An arginine on the target anchors one end of this site, packing against the binder and hydrogen-bonding to its backbone. The target is a death-on-curing family toxin of a type II toxin-antitoxin system, from the Terrabacteria group, and the binder is a 92-residue minibinder. All structures and binding outcomes here are computed predictions, not measurements.

Target sequence: MNINHLTAEDIREIHVEALRLYGGTPGEHEPGSIELMAEKPAMELFGHEQYPGLFLKAAVYFEGFATRQFFVDGNKRTAYLCAATFLRLNGYCIIVSDDELYHFSLDVANKKVNLDDIARWLETHSEPCSNPLPDE

Starting binder: SAEDDADLDDFALRLFRIHLLIKFRGQRVDPAAARAFTDGVVARLEENPDAEAAVSGVESDAITPYRRAFAVFLFEYFRNGGLRALLELDGN

A model of the two together, with the target as the first chain:
């Protein structure tokens, strides 16, 4: 499977748009943290993927940005948008009500769910994207 | 509200642009052609939110029919997706 990953530049562009919609102070608390997050879903140790599967990789974005405050503002929005963008680029579309997304995003940010819980939630709330044209 | 709906439409257009540029990056499309295509589609959607008309109205030899159809699908998906929840989330 050829997986499309987000670069640090992609993540920063998504974050800019999260701030545009909502407002807030731009900025990053720690140099290199966004680059690290861009690399994390594809990380291997001794040739073994640390986060196998699309939904576990998407959960890495969601959990990391929602809980670790890498940005000054917009962390929850950026967390969801990165996870959702990653899944859509890889053929999966999140189907969820506004209320469910709101409450789950708070549960992630408040550390009420762990990484595996987040991956499960993403998987059960995603479908293969409806495609009006055939894939290549 | 009407202001919230307009803000969500603008946000969807900006996310749409980001997603298309990411998708084209992996496809050996000339970056200038990708930007011209996405900017042209966005400009047309701002005038008339008809995704098929907007995509077909931008001429580009570099962008395959499959990728044009994907752009239509992606824009309609964002327009109809759960972006409203993001208005309620705080900044942290």
């Amino acid at each position: 499977m050829n997986i499309n990953h987000l670069t640090a530049e992609d993540i920063r562009e998504i974050h800019v748009e999260a701030l545009r919609l909502y407002g807030g102070t731009p900025g990053e608390h720690e140099p290199g943290s966004i680059e690290l997050m861009a690399e994390k879903p594809a990380m291997e140790l001794f040739g073994h993927e640390q986060y196998p599967g699309l939904f576990l990789k998407a959960a890495v974005y969601f959990e990391g940005f929602a809980t670790r405050q890498f940005f000054v503002d917009g962390n929850k929005r950026t967390a969801y948008l990165c996870a959702a963008t990653f899944l859509r680029l890889n053929g999966y579309c999140i189907i969820v009500s506004d209320d469910e997304l709101y409450h789950f995003s708070l549960d992630v940010a408040n550390k009420k769910v762990n990484l595996d819980d987040i991956a499960r939630w993403l998987e059960t709330h995603s479908e293969p994207c409806s495609n009006p044209l055939p894939d290549e | 509200s009407a202001e919230d709906d307009a803000d969500l439409d603008d946000f969807a257009l900006r996310l749409f642009r980001i997603h298309l540029l990411i998708k084209f990056r992996g496809q050996r499309v000339d970056p200038a052609a990708a930007r011209a295509f996405t900017d042209g589609v966005v400009a047309r959607l701002e005038e008339n939110p008809d995704a098929e008309a907007a995509v077909s109205g931008v001429e580009s030899d570099a962008i395959t029919p499959y990728r044009r159809a994907f752009a239509v699908f992606l824009f309609e998906y964002f327009r109809n997706g759960g972006l409203r929840a993001l208005l309620e989330l705080d900044g942290n």

That arginine, Arg77, meets the binder's helix 5 and tail, while binder helices 1 and 4 cover other parts of the site. Each variant is made from and compared with the current lead, initially the starting design.

## Position 11: lysine

Does Phe11 to Lys give the binder better affinity than the starting design has?

Prediction: No, far poorer affinity. In helix 1, Phe11 rests against the target's Glu17, Leu21 and Leu81. With lysine, the binder cannot be placed reliably on the target. The likely cause is the cost of burying a charge beside two leucines.

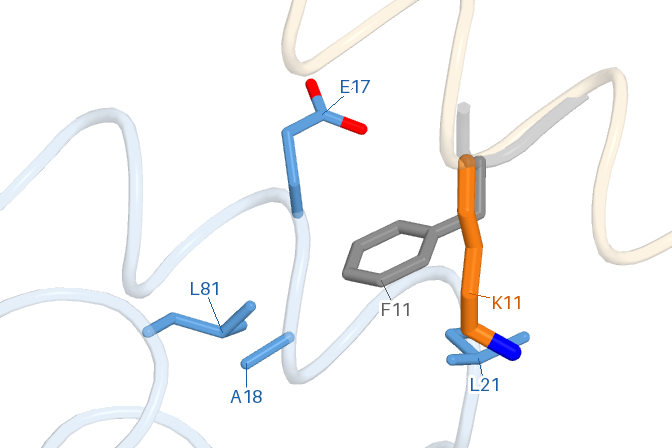
Phe11 to Lys, overlaid on the earlier pose, with the old side chain gray, the new one orange and target Glu17, Leu21 and Leu81 blue. Dashes in these pictures mark polar contacts in a single prediction; the description keeps to bonds found in a majority of the models.

## Position 23: phenylalanine

What's the binding verdict on Lys23 to Phe?

Prediction: Indifferent, with no real change. This helix 1 lysine grazes the target's Asn4 and Leu89. The ring only brushes Leu89, apparently finding little to cover, and binder Phe11 loses contact with target Leu81. Lysine stays.

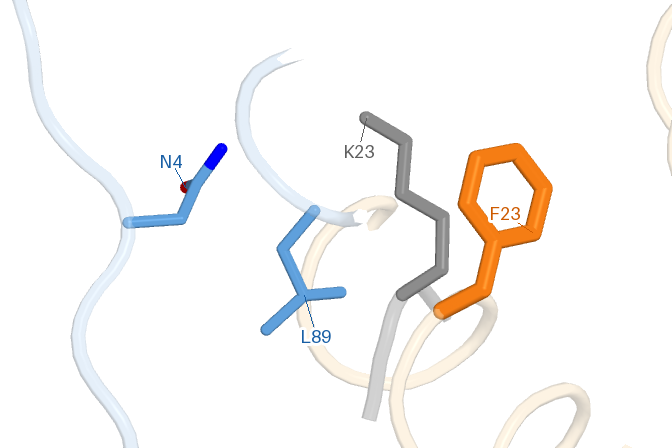
Lys23 to Phe, with target Asn4 and Leu89.

## Position 73: glutamate

Does Phe73 to Glu reduce the binder's affinity for the target?

Prediction: No, affinity seems to increase greatly. On helix 4, phenylalanine lies against the target's Cys93 and Cys129. Glutamate instead hydrogen-bonds to target Ser130 and the Asn131 backbone, suggesting that this loop prefers a polar partner. Binder Lys23 also gains hydrogen bonds to the target backbone at Leu89, Pro132 and Leu133, though binder Arg14 loses its salt bridge to target Glu17. This variant becomes the current lead.

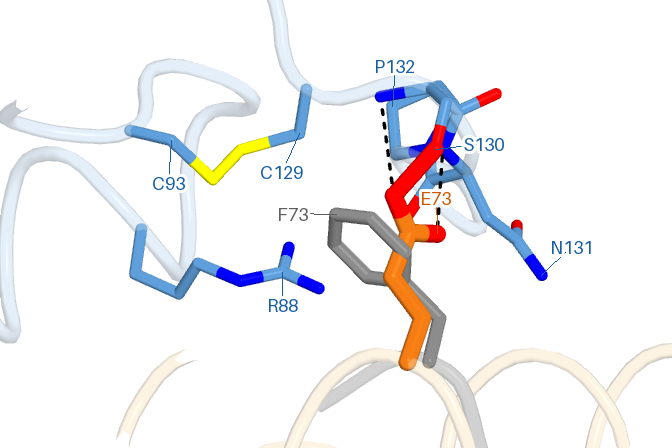
Phe73 to Glu, among target Cys93, Cys129, Ser130 and Asn131.

## Position 8: tyrosine

Does Leu8 to Tyr give better affinity than the current lead has?

Prediction: No, about equal affinity. Neither residue keeps a steady contact with the target from this spot in helix 1, so the ring and hydroxyl presumably have nothing to engage. Leucine is retained.

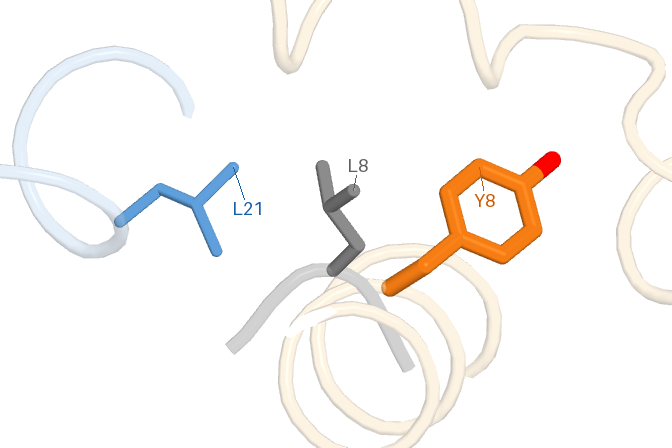
Leu8 to Tyr, shown with target Leu21.

## Position 86: phenylalanine

What's the binding verdict on Leu86 to Phe?

Prediction: Unfavorable, with weaker binding. In helix 5, Leu86 nestles against the target's Arg77, Tyr80 and Leu81, and its backbone hydrogen-bonds to Arg77. Phenylalanine preserves all this and reaches target Tyr22, but binder Leu89 comes away from target Leu106. The larger ring may disturb the neighboring fit, and it is dropped.

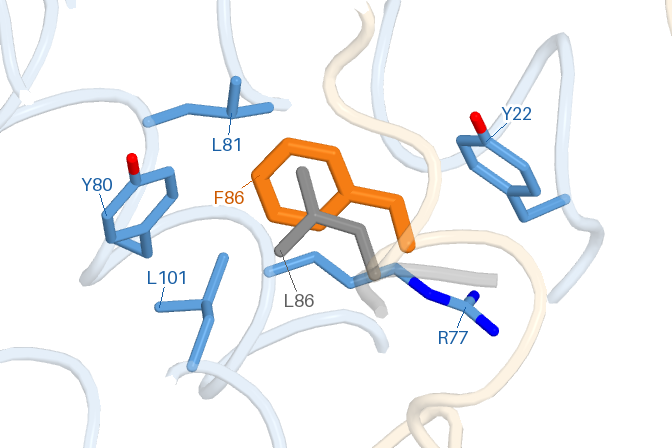
Leu86 to Phe, among target Tyr22, Arg77, Tyr80 and Leu81.

## Position 85: arginine

Does Ala85 to Arg reduce affinity for the target?

Prediction: No, affinity seems steady. The helix 5 alanine touches the target's Asp98, Leu101 and Tyr102. Arginine gives up Leu101 and forms a salt bridge with target Asp99, while the backbone of binder Leu86 loses its hydrogen bond to target Arg77. Gain and loss may cancel, and alanine stays.

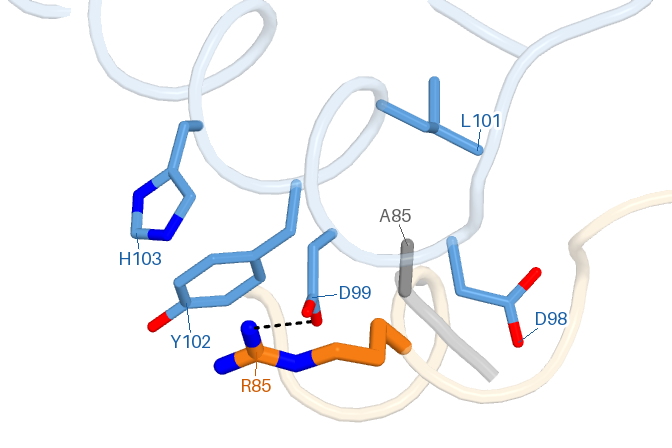
Ala85 to Arg, with target Asp98, Asp99, Leu101 and Tyr102.

## Position 77: methionine

Does the binder's Tyr77 to Met mutation improve on the current lead's affinity?

Prediction: No, poorer affinity. This helix 4 tyrosine leans on the target's Arg88 and Cys93 and hydrogen-bonds to the Ile94 backbone. Methionine keeps the packing without that bond, and binder Glu73 loses its bond to the target's Asn131 backbone. The missing polar links probably account for the decline, and methionine is set aside.

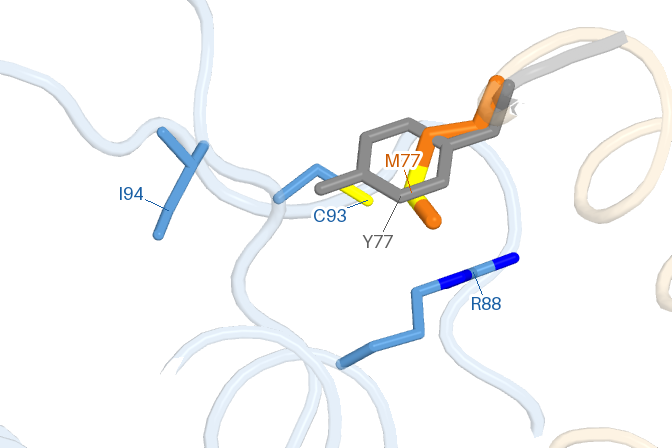
Tyr77 to Met, beside target Arg88, Cys93 and Ile94.

## Position 77: glutamine

What's the binding verdict on Tyr77 to Gln?

Prediction: Indifferent, with no real change. Glutamine replaces the tyrosine's contacts with hydrogen bonds to target Arg88 and Ser130. Binder Phe78 now meets Arg88, while binder Arg14 and Lys23 release target Arg20 and Leu89, respectively. Alongside methionine, this suggests that hydrogen bonding matters more here than the ring. The current lead keeps tyrosine.

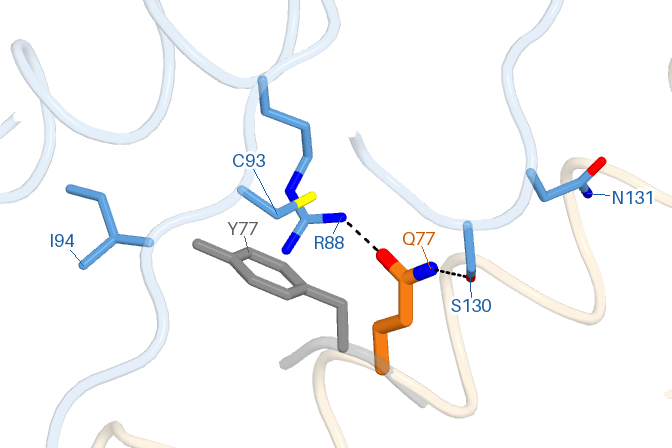
Tyr77 to Gln, with target Arg88, Cys93, Ile94 and Ser130.

## Position 73: lysine

Does Glu73 to Lys reduce the binder's affinity?

Prediction: Yes, affinity seems to decrease. Lysine still touches target Asn131 but loses the hydrogen bonds to that residue's backbone and to Ser130. Like phenylalanine, its side chain cannot accept such bonds, and its charge may sit poorly near target Arg88. Glutamate remains.

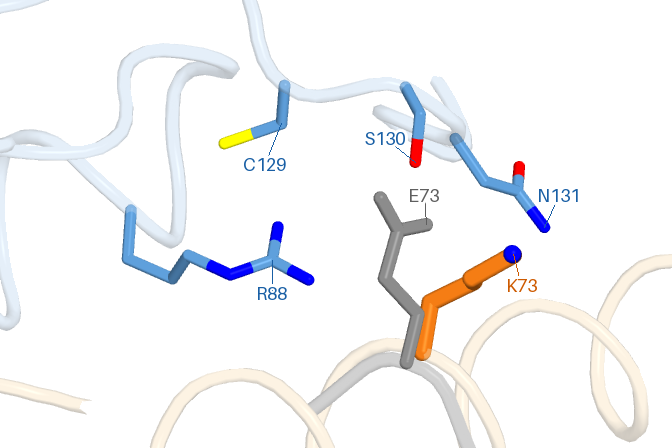
Glu73 to Lys, near target Arg88, Ser130 and Asn131.

## Position 82: proline

Does Gly82 to Pro give better affinity than the current lead has?

Prediction: Yes, better affinity. In the loop before helix 5, glycine only skims the target's Asp98 and Leu101. Proline settles against both, along with Tyr80 and Val96. The backbones of binder Arg84 and Ala85 gain hydrogen bonds to target Asp98, and binder Leu86 reaches target Leu101. Proline plausibly both fills a hydrophobic patch and stiffens the loop. The mutation is carried forward.

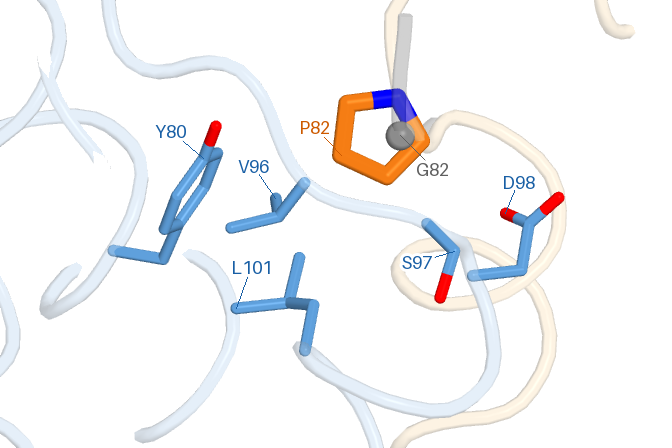
Gly82 to Pro, among target Tyr80, Val96, Asp98 and Leu101.

## Position 15: arginine

What's the binding verdict on Leu15 to Arg?

Prediction: Indifferent, with binding much the same. Both side chains reach from helix 1 to target Leu81, and binder His19 adds contact with target Leu89. Arginine's hydrocarbon stem may stand in for leucine, which the current lead retains.

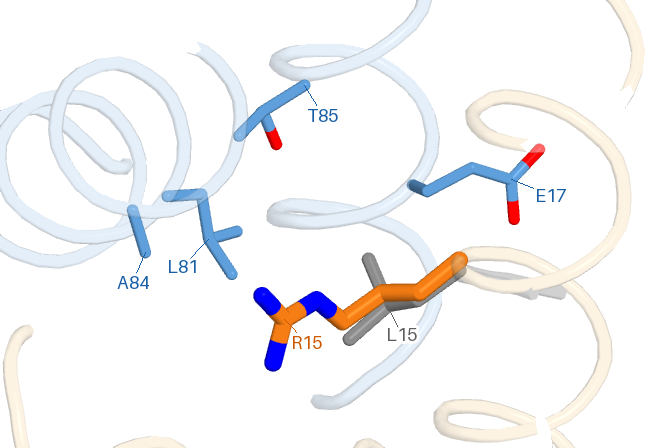
Leu15 to Arg, with target Glu17, Leu81 and Thr85.

## Position 67: tyrosine

Does Arg67 to Tyr lower affinity for the target?

Prediction: No, affinity seems steady. This helix 4 arginine contacts target Leu133 and forms a salt bridge with Glu136, whereas tyrosine merely grazes target Asp135. Binder Lys23 also loses hydrogen bonds, and Ile22 replaces Ile18 against target Ile14. New packing between binder Tyr66 and target Pro134 may compensate, but the contacts do not clearly explain the tie. Arginine stays.

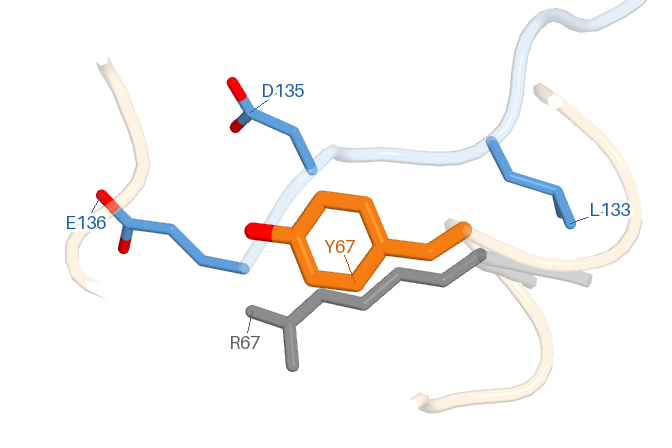
Arg67 to Tyr, near target Leu133, Asp135 and Glu136.

## Position 84: histidine

Does Arg84 to His give the binder better affinity than the current lead has?

Prediction: No, about equal affinity. Either residue hydrogen-bonds to target Asp98 through its backbone, which probably explains why the side chain matters little at this helix 5 position. The mutation is not kept.

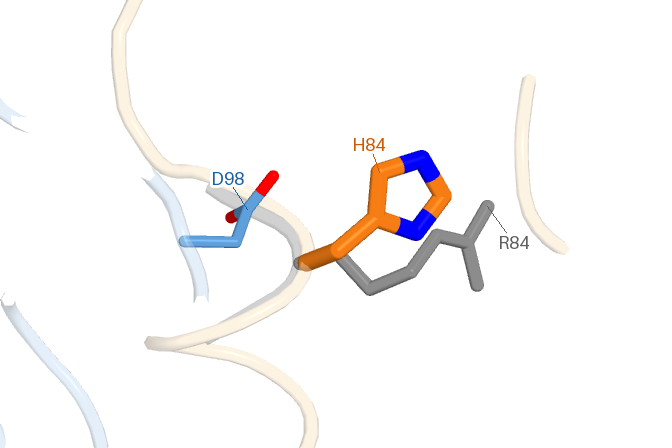
Arg84 to His, beside target Asp98.

## Position 26: lysine

What's the binding verdict on Gly26 to Lys?

Prediction: Indifferent, with no real change. Late in helix 1, glycine hardly reaches the target's Asp135 and Glu136. Lysine lies along target Asn4 and hydrogen-bonds to the His5 backbone, perhaps gaining only enough to pay for restraining its flexible chain. Glycine remains.

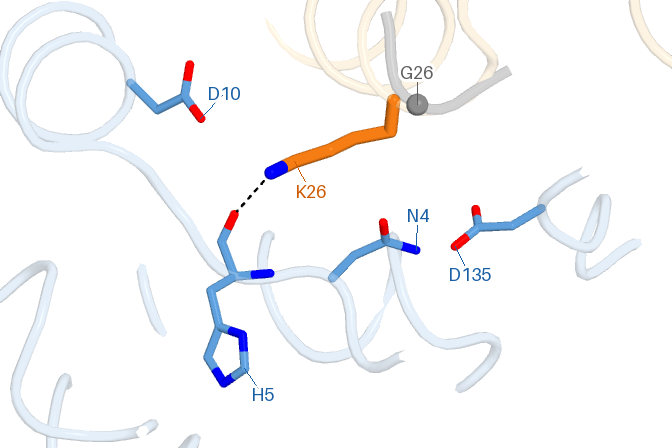
Gly26 to Lys, with target Asn4, His5 and Asp135.

## Position 7: arginine

Does Asp7 to Arg reduce the binder's affinity?

Prediction: No, affinity seems to increase. Early in helix 1, aspartate makes only glancing contact with target Leu21. Arginine hydrogen-bonds to that residue's backbone, probably because it is long enough to reach the carbonyl and, unlike aspartate, can donate to it. This variant becomes the current lead.

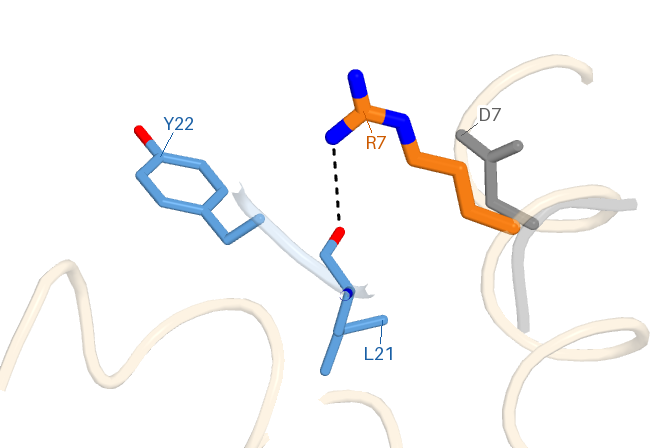
Asp7 to Arg, near target Leu21 and Tyr22.

## Position 11: leucine

Does Phe11 to Leu improve on the current lead's affinity?

Prediction: No, about equal affinity. Leucine holds on to target Glu17 and Leu21 but not Leu81. Binder Ile18 leaves target Glu17, and binder Leu86 trades packing against target Leu101 for Arg77. Given the lysine result, hydrophobic character seems more important here than aromaticity. Phenylalanine stays.

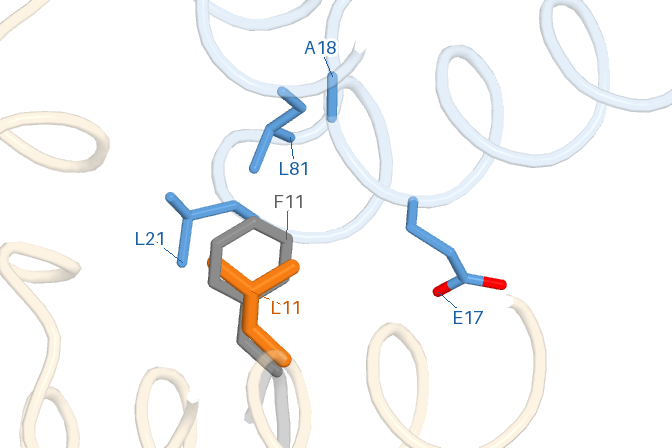
Phe11 to Leu, among target Glu17, Leu21 and Leu81.

## Position 88: arginine

What's the binding verdict on the binder's Glu88 to Arg mutation?

Prediction: Indifferent, with no real change. Both helix 5 residues rest on target Tyr102, and arginine adds a salt bridge to Asp99. Binder Leu83 and Arg84 gain contacts with target Asp98, but binder Pro82 leaves target Tyr80, and binder Leu86 shifts from target Leu101 to Arg77. These exchanges may offset the new charge pair. Glutamate is retained.

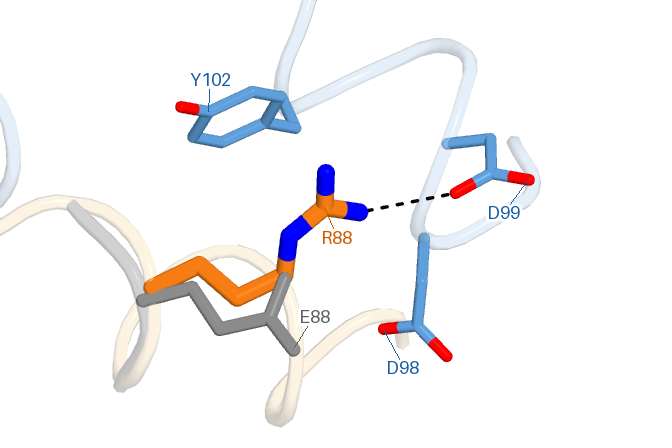
Glu88 to Arg, with target Asp98, Asp99 and Tyr102.

## Position 19: alanine

Does His19 to Ala reduce affinity for the target?

Prediction: No, affinity seems to increase. In helix 1, histidine touches and hydrogen-bonds to target Thr85, while alanine only brushes Thr85 and Leu89. Binder Lys23 exchanges its contacts with target Leu133 for a hydrogen bond to Asn131 and packing against Pro132. Binder Gln27 gains a bond to that proline's backbone, and binder Ile18 leaves target Glu17. Removing bulk may let the helix sit better against the target's terminal loop. The mutation is kept.

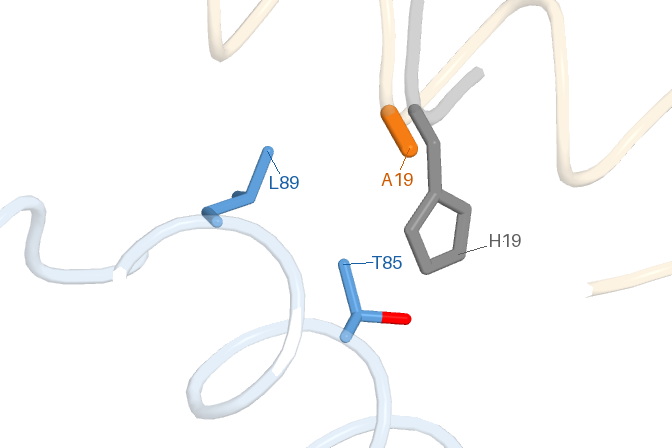
His19 to Ala, beside target Thr85 and Leu89.

## What does this target want?

The best design overall combines Asp7 to Arg, His19 to Ala, Phe73 to Glu and Gly82 to Pro. It is predicted to bind far better than the start, with a confidently modelled interface.

Final binder: SAEDDARLDDFALRLFRIALLIKFRGQRVDPAAARAFTDGVVARLEENPDAEAAVSGVESDAITPYRRAFAVELFEYFRNGPLRALLELDGN

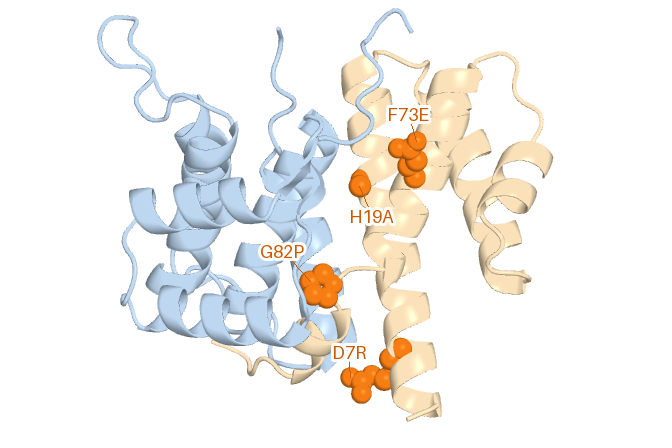
The final complex, with the target pale blue, the binder pale orange and side chains that differ from the start as orange spheres.

On binder helix 1, the predictions favor a long hydrogen-bond donor at position 7, a hydrophobic residue at 11 against target Leu21, and a small side chain at 19. On helix 4, they favor glutamate at 73, which in the final model pairs with target Arg88 and bonds to Ser130, and a hydrogen-bonding residue such as tyrosine or glutamine at 77. Around helix 5, they favor proline at 82 and leucine at 86, both against target Tyr80 and Leu101, with the nearby binder backbone bonding to target Arg77 and Asp98.

They disfavor lysine at binder position 11, phenylalanine or lysine at 73, methionine at 77 and phenylalanine at 86. Added salt bridges to target Asp99 bring no predicted gain, so a new contact is best weighed against whatever shifts around it.